Engineer: The surface our binder covers on the target is one face of a helix plus the loops that follow it: a greasy strip with acidic residues along its edges. The target is a carrier domain-containing protein from bacteria, and the binder is a small protein of two strands and a long helix.
Target sequence: MELTRERILDAMIAVLKEIQQDIIETPERISEDTVPIGDLCNFDSLASVEATVDVLVALEFEVEEFPSYPSLFISRQQKALNVGEVADRILRLNSRRN
Starting binder sequence: SRRLDRLATIDLEHRLEGGYNIVTLRVRVSRGGRTREVEARLSFPAPPDAAAASWSALSPAQRREIRQRLKRTAREVADELRRLLAQ

Predicted complex (target, then binder):
């Protein structure tokens, strides 16, 4: 299935809002420039694992395609990524499915 | 600052065992030389003609149901790890 960057961003924002809703009465604004680990209340490394599974499930990735690394929200240099950077990683994961 | 002082990793394994698909979710967290790991399993029947574990061998309805189970399992595993790290 071909994924667009727009579809990926929409799924990510929906997942991040869903994870936040139990803690925050007023939803925070989430954009491409948002860095979830750092910008979002109580969004830590474990929350990022939960979000990684939720995003990949929402985008219909198969179990075999899930990464074994730290979550999608953390770079190899152990830096927190913004939403746009995570979307680009997911595009790269999707291109490998072929 | 505390950014990235708890690095969590995900490991998903999918195998066929005794006519069942077995998906194992392992989440490991390391902090200051201390490692905690929680593992959870989902099982569901495989089609009779399945030769190997495969997501594509499932119906769309089965995949949808199992995706929802996986989401819930990931949340439960993360919550268990939070409890373990709070001790």
């Amino acid at each position: 299935m071909e994924l667009t960057r727009e579809r990926i961003l929409d799924a990510m924002i929906a997942v991040l809002k869903e994870i936040q809703q139990d803690i925050i009465e007023t939803p925070e604004r989430i954009s491409e420039d948002t860095v979830p680990i750092g910008d979002l209340c109580n969004f830590d490394s474990l929350a990022s694992v939960e979000a990684t599974v939720d995003v990949l499930v929402a985008l219909e990735f198969e179990v075999e395609e899930f990464p074994s690394y730290p979550s999608l929200f953390i770079s190899r240099q152990q830096k927190a990524l913004n939403v746009g950077e995570v979307a680009d990683r997911i595009l790269r994961l999707n291109s490998r499915r072929n | 600052s505390r950014r990235l002082d708890r690095l969590a990793t995900i490991d998903l394994e999918h195998r066929l065992e005794g006519g069942y698909n077995i998906v194992t979710l392992r989440v490991r967290v390391s902090r200051g030389g201390r490692t905690r790991e929680v593992e959870a399993r989902l099982s569901f029947p495989a089609p009779p003609d399945a030769a190997a574990a495969s997501w594509s061998a499932l119906s769309p309805a089965q995949r949808r149901e199992i995706r929802q189970r996986l989401k819930r399992t990931a949340r439960e595993v993360a919550d268990e790890l939070r409890r373990l790290l709070a001790q």

Analyst: On the target's helix, Leu46, Val49 and Val53 form the greasy strip, with Asp44, Glu50 and Asp54 nearby. The loops add Val63 and Phe66, plus the acids Glu60, Glu62 and Glu64. The binder lays its first strand and its helix over this. Structures and binding changes alike are a computer model's predictions; nobody has measured them.

Engineer: The start is our first incumbent. Take alanine in place of Lys71, on the binder's helix, where the lysine rests against the target's Asp54. Is this mutant predicted to bind more tightly than the incumbent?

Analyst: No, predicted binding is essentially unchanged, so the incumbent stays. Ala71 only grazes the target's Val53 and Asp54, while the binder's Trp55 gains a hydrogen bond to Glu64. The lysine's contact probably contributes little.

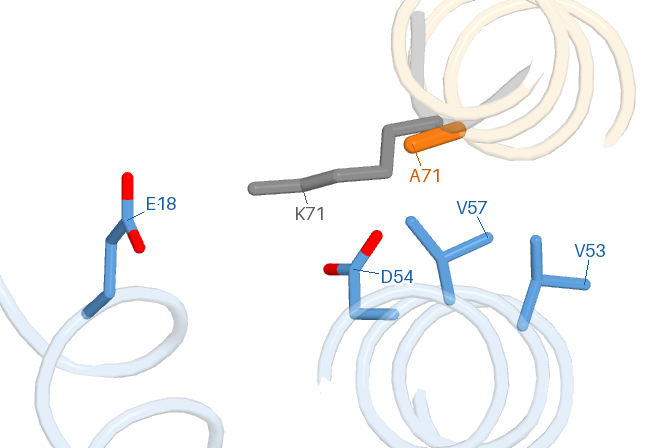
Alanine in place of Lys71 (new side chain orange, old gray), with the target's Glu18, Val53, Asp54 and Val57 in blue. These views use one predicted model apiece and draw its polar contacts as dashes; some don't hold up in repeat predictions, and the text doesn't count them.

Engineer: Next, isoleucine in place of Leu12, on the first strand. The leucine sits against the target's Phe66. Should this swap go into the affinity-maturation round?

Analyst: Optional; the model expects binding to be about the same, and the incumbent stays. Ile12 still covers Phe66. The two side chains are equally greasy and similar in size, which probably explains the tie.

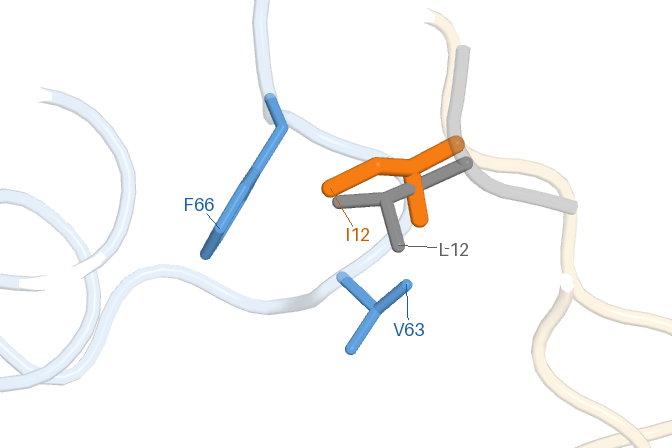
Isoleucine in place of Leu12, with the target's Val63 and Phe66.

Engineer: Now a mutant with three swaps: proline in place of Asp5, alanine in place of Glu17 and valine in place of Ala78. Asp5 and Glu17 have no steady contact with the target, and Ala78, on the helix, just brushes Leu46. What happens to predicted binding?

Analyst: It improves, and this mutant becomes the incumbent. Val78 now nestles against the target's Leu46 and Val49, while positions 5 and 17 still touch nothing steadily. Extra greasy contact at 78 may help, but the three swaps come together, so none can take the credit.

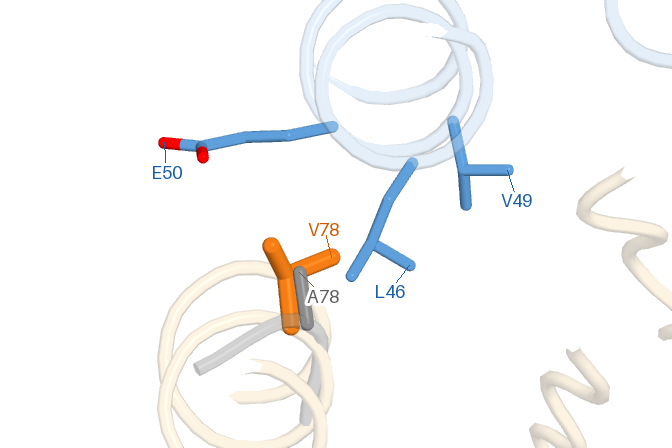
Valine in place of Ala78, with the target's Leu46, Val49 and Glu50.

Engineer: From there, leucine in place of Ser1 and isoleucine in place of Val78. Ser1 leans on the target's Lys79, and Val78 covers Leu46 and Val49. Would this mutant bind any differently from the incumbent?

Analyst: Essentially no differently, by prediction, so the incumbent stays. Ile78 keeps both contacts and adds Glu50, but the binder's Ile10 loses its backbone hydrogen bond with the target's Tyr69, and Leu1 hardly meets the target. Gains and losses may simply cancel.

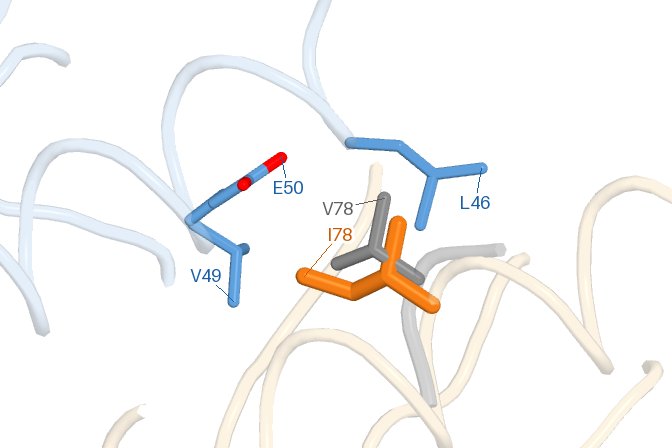
Isoleucine in place of Val78, with the target's Leu46, Val49 and Glu50.

Engineer: Same position, bigger side chain: phenylalanine in place of Val78, which still covers Leu46 and Val49. Gain, loss or no change?

Analyst: A predicted loss; the incumbent stays. Phe78 itself reaches Leu46, Val49 and Glu50, yet its neighbors suffer: Arg67 loses its salt bridge with the target's Glu62, Leu70 leaves Phe66 and Ala74 leaves Val53. The ring is probably too bulky for this spot.

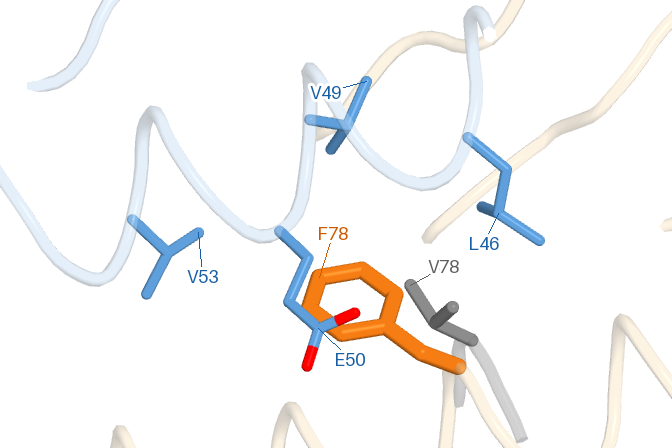
Phenylalanine in place of Val78, with the target's Leu46, Val49, Glu50 and Val53.

Engineer: Over to the second strand, with serine in place of Val23. The valine packs against the target's Val63. Is that bad news for predicted binding?

Analyst: No, it's good news, and the serine mutant becomes the incumbent. Ser23 itself only skims Val63. Around it, the binder's His14 trades a hydrogen bond to Glu64 for one to the backbone of Val63, Arg63 forms a salt bridge with Glu62, and Leu70 reaches Val63. Whether those shifts cause the gain, the contacts can't say.

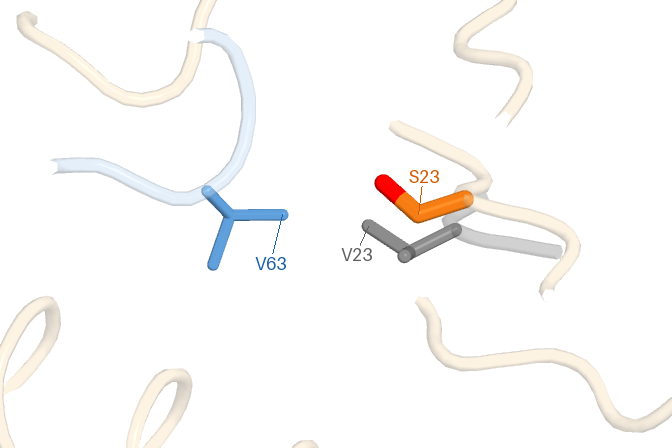
Serine in place of Val23, with the target's Val63.

Engineer: Now lysine in place of Leu70, on the helix, where the leucine covers the target's Val53, Val63 and Phe66. Does the model see tighter binding than the incumbent's?

Analyst: No, roughly the same, and the incumbent stays. Lys70 gives up all three greasy contacts but forms salt bridges with the target's Glu62 and Glu64. Opposite charges probably make up for the lost packing.

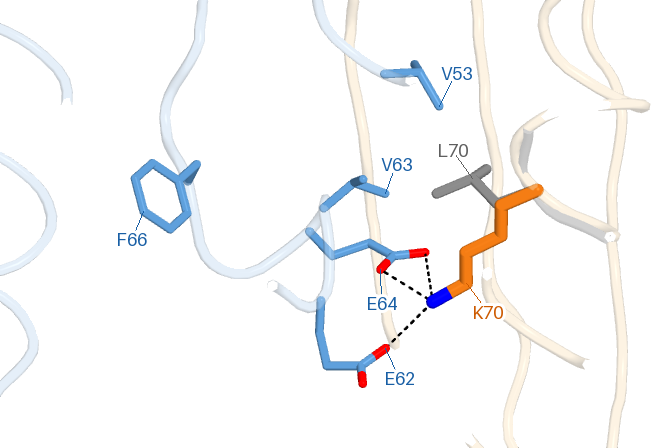
Lysine in place of Leu70, with the target's Val53, Glu62, Val63, Glu64 and Phe66.

Engineer: Three swaps again: valine in place of Leu7, methionine in place of Ile10 and threonine in place of Ala74. Leu7 touches the target's Ile74 and Gln78, Ile10 covers Val49 and pairs its backbone with Tyr69, and Ala74 meets Val53. Should they go into the affinity-maturation round?

Analyst: Yes, as a set; binding is predicted to improve, and this is the new incumbent. Val7 and Thr74 keep their predecessors' contacts. Met10 keeps the backbone pairing and reaches Val53 as well as Val49, perhaps because its side chain is longer. The binder's Leu4 also gains contacts with Ile37, Ile74 and Gln78. No single swap is isolated.

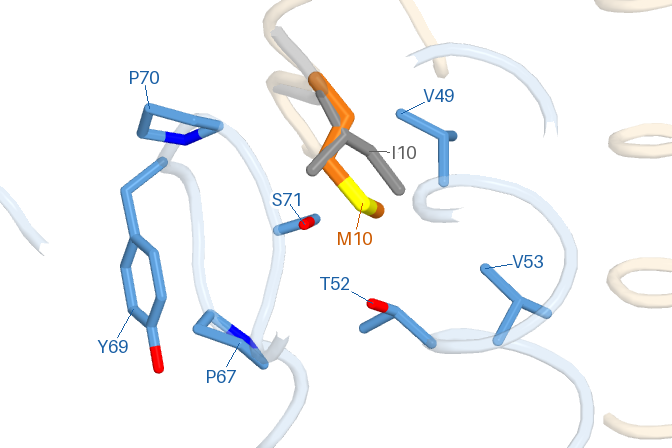
Methionine in place of Ile10, with the target's Val49, Thr52, Val53, Pro67, Tyr69, Pro70 and Ser71.

Engineer: What happens to predicted binding with isoleucine in place of Ala53, a loop residue that has no steady contact with the target?

Analyst: Nothing really; it's roughly unchanged, and the incumbent stays. Ile53 doesn't touch the target either, which fits the result.

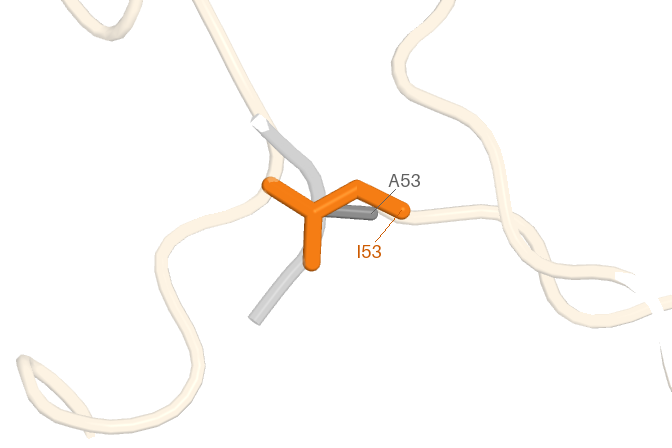
Isoleucine in place of Ala53, with no target residue close enough to be drawn.

Engineer: Then arginine in place of Leu12, isoleucine in place of Leu70 and valine in place of Leu81. Leu12 covers the target's Val63 and Phe66 and has a backbone hydrogen bond to Ser68; Leu70 covers Val53, Val63 and Phe66; Leu81 covers Leu46. Would this mutant bind differently from the incumbent?

Analyst: Yes, far more weakly, by prediction, so the incumbent stays. Arg12 keeps only Phe66, Ile70 keeps only Val63, and Val81 holds on to Leu46. Leu4's recent contacts vanish too. A charged side chain in a greasy patch is a likely culprit, though the mutant doesn't isolate it.

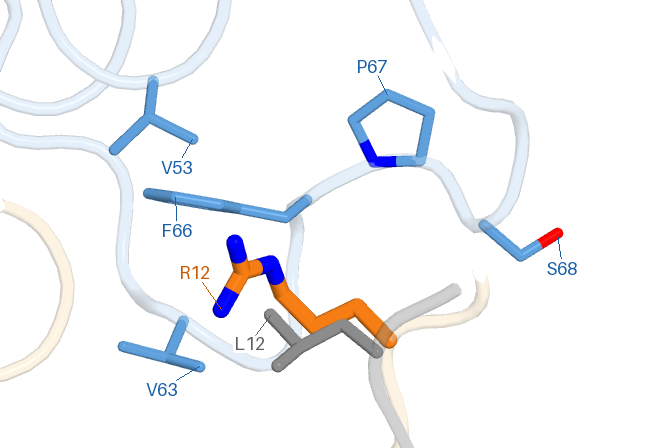
Arginine in place of Leu12, with the target's Val53, Val63, Phe66, Pro67 and Ser68.

Engineer: Next, isoleucine in place of Val7, leucine in place of Met10 and glutamine in place of Arg67. Val7 touches the target's Ile74 and Gln78, Met10 covers Val49 and Val53, and Arg67, on the helix, packs on Val57 and Glu60 and forms a salt bridge with Glu62. Gain, loss or no change?

Analyst: A predicted loss; the incumbent stays. Ile7 holds its contacts, Leu10 drops Val53, and Gln67 keeps only Val57. Losing a positive charge among acids may matter, but the three effects can't be separated.

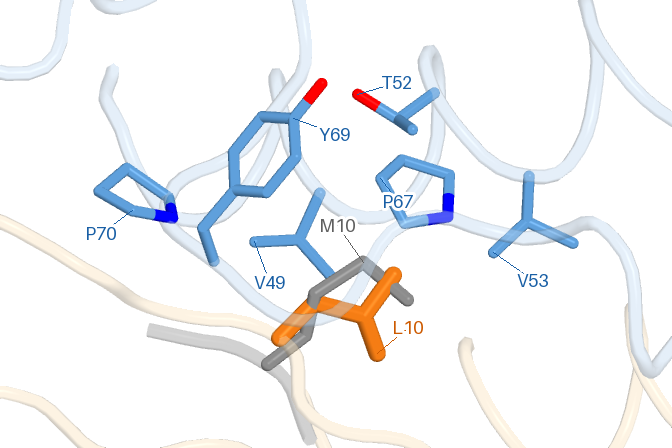
Leucine in place of Met10, with the target's Val49, Thr52, Val53, Pro67, Tyr69 and Pro70.

Engineer: Glutamine in place of Arg67 again, now with valine in place of Met10. The old residues make the same contacts as before. Is the pair bad news for predicted binding?

Analyst: Yes, it's bad news, and the incumbent stays. Val10 keeps Val49 and the backbone pairing with Tyr69 but misses Val53. Gln67 hydrogen-bonds to the backbone of the target's Phe61, but being neutral it can't replace the salt bridge with Glu62. Either swap could be to blame.

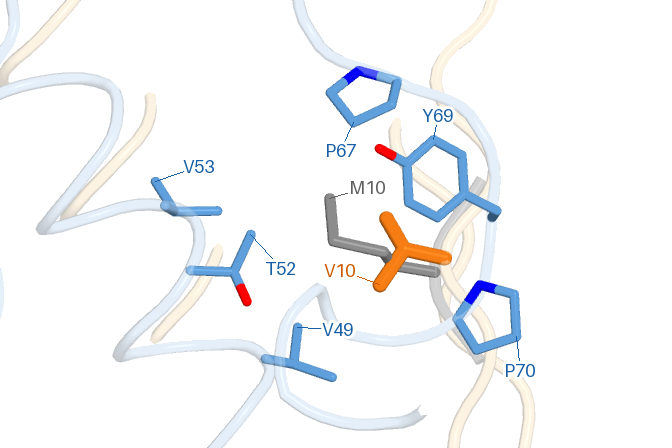
Valine in place of Met10, with the target's Val49, Thr52, Val53, Pro67, Tyr69 and Pro70.

Engineer: Now Arg67 gives way to glutamine alongside leucine in place of His14, a first-strand residue resting on the target's Val63 and Glu64. Does this mutant bind more tightly than the incumbent?

Analyst: No; binding is predicted to be much weaker, and the incumbent stays. Leu14 keeps Glu64 but loses Val63, and Gln67 again loses Glu60 and the salt bridge with Glu62. Both swaps remove polar or charged groups facing acids, a plausible reason for the drop.

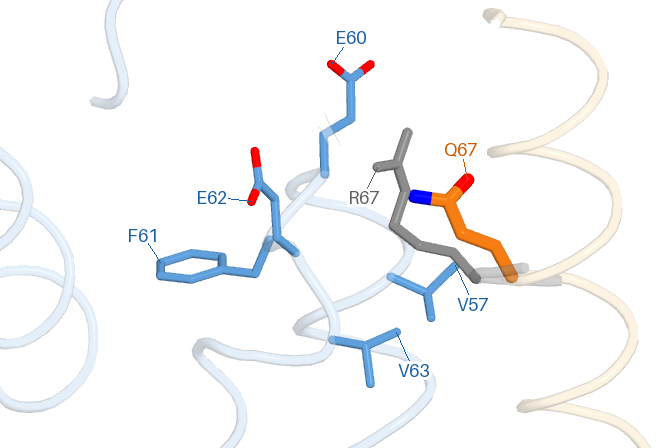
Glutamine in place of Arg67, with the target's Val57, Glu60, Phe61, Glu62 and Val63.

Engineer: Proline in place of Met10, asparagine in place of Val27 and glutamate in place of Arg82. Met10 covers Val49 and Val53, Val27 on the second strand covers Val49, and Arg82 near the helix's end packs on Leu46 and forms a salt bridge with Asp44. Should this set go into the affinity-maturation round?

Analyst: No; it is expected to undermine binding badly, and the incumbent stays. The model can't place this mutant reliably on the target, so there are no new contacts to read. Glutamate would set a negative charge near Asp44, one likely problem among three swaps.

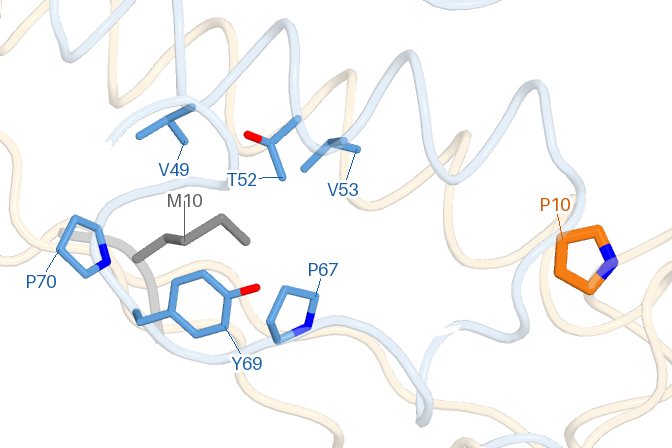
Proline in place of Met10, with the mutant laid onto the earlier design's pose and the target's Val49, Thr52, Val53, Pro67, Tyr69 and Pro70.

Engineer: What if we go with valine in place of both Ala53 and Leu70? Ala53 touches nothing steadily; Leu70 covers the target's Val53, Val63 and Phe66.

Analyst: Predicted binding is roughly unchanged, and the incumbent stays. Val70 loses the target's Val53 but keeps Val63 and Phe66, and the binder's own Val53 still touches nothing. Enough greasy contact probably survives at 70.

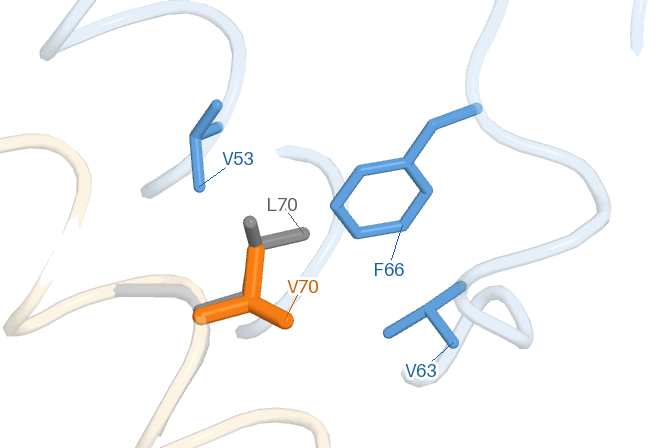
Valine in place of Leu70, with the target's Val53, Val63 and Phe66.

Engineer: Leucine in place of Ala8, with valine returning in place of Ser23. Ala8, on the first strand, touches the target's Ser45 and Leu46 and has a backbone hydrogen bond to Ser45; Ser23 skims Val63. Would this mutant bind any differently?

Analyst: Yes, more strongly, by prediction, and it becomes the incumbent. Yet Leu8 only grazes Pro70 and Gln78, and Val23 has no steady contact. Nearby, Val7 takes up the backbone hydrogen bond to Ser45 and Pro5 meets Leu46, while Leu4 loses its contacts. That mixed picture doesn't explain the gain.

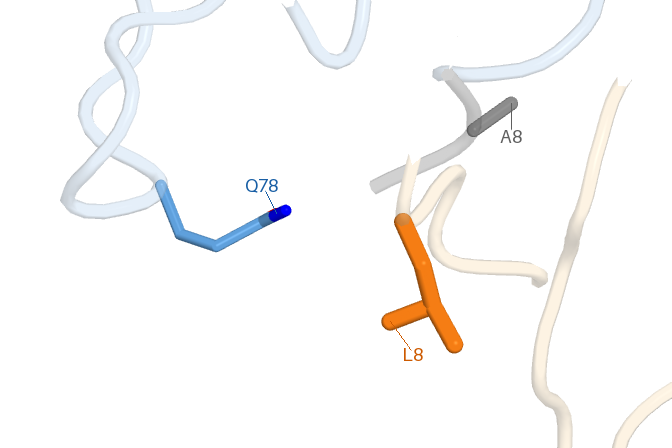
Leucine in place of Ala8, with the old binder laid onto the new pose and the target's Gln78.

Engineer: Then the aromatic set: phenylalanine in place of Leu12, tyrosine in place of Trp55 and phenylalanine in place of Leu70. Leu12 covers the target's Val63 and Phe66, Trp55 in its loop covers Glu62, and Leu70 covers Val53. Gain, loss or no change?

Analyst: A predicted loss; the incumbent stays. All three newcomers touch more of the target, but Val7 loses its backbone hydrogen bond to Gln78 and Asp11 loses its hydrogen bond to Ser68. The larger rings may push the strand out of place, though no swap is tested alone.

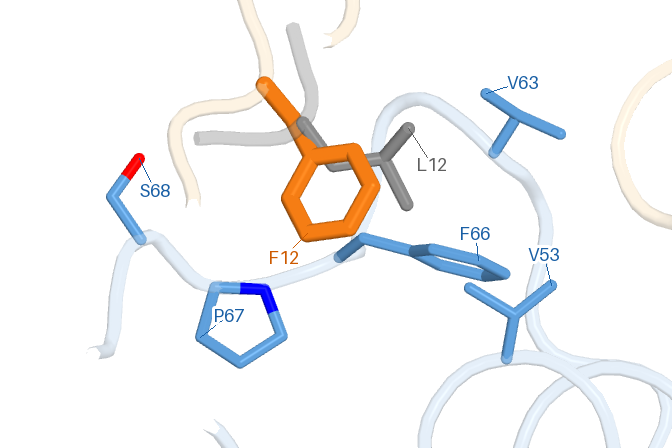
Phenylalanine in place of Leu12, with the target's Val53, Val63, Phe66, Pro67 and Ser68.

Engineer: So which design ends up best?

Analyst: The mutant with Leu8 and Val23. It differs from the start by Pro5, Val7, Leu8, Met10, Ala17, Thr74 and Val78, and its predicted binding is far stronger than the start's.
Best binder sequence: SRRLPRVLTMDLEHRLAGGYNIVTLRVRVSRGGRTREVEARLSFPAPPDAAAASWSALSPAQRREIRQRLKRTTREVVDELRRLLAQ

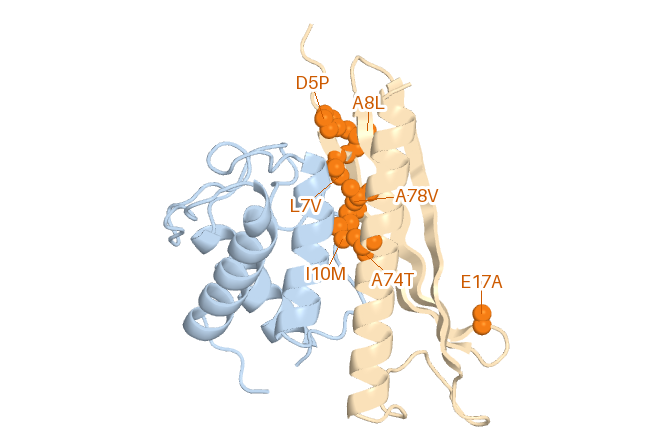
The whole final complex, target pale blue and binder pale orange, with side chains that differ from the start as orange spheres.

Engineer: What does this target want from a binder?

Analyst: The predictions favor greasy side chains of moderate size over the helix strip and Phe66. At 78, valine and isoleucine do equally well, while phenylalanine alone costs binding. At 12, leucine or isoleucine serves; arginine and phenylalanine appear only in losing sets. Methionine at 10 arrives in a winning set, and leucine, valine and proline there all come in losing ones.

Around the edges, the acids favor positive charge. Keep Arg67 facing Glu60 and Glu62: glutamine there loses every time, though never tested alone. Arg82 facing Asp44 and His14 beside Glu64 also look worth keeping, with the same doubt. Arg75, paired with Glu50 in the best design, is never varied.

Position 70 is forgiving: lysine matches leucine, as does valine alongside a swap at 53. Lys71 seems dispensable, and 53 is a quiet spot. Position 23 stays open, since serine and valine each arrive with a gain. Above all, avoid oversized rings at 78, and be wary of negative charge near Asp44 or a charged residue at 12. More contacts don't guarantee stronger predicted binding.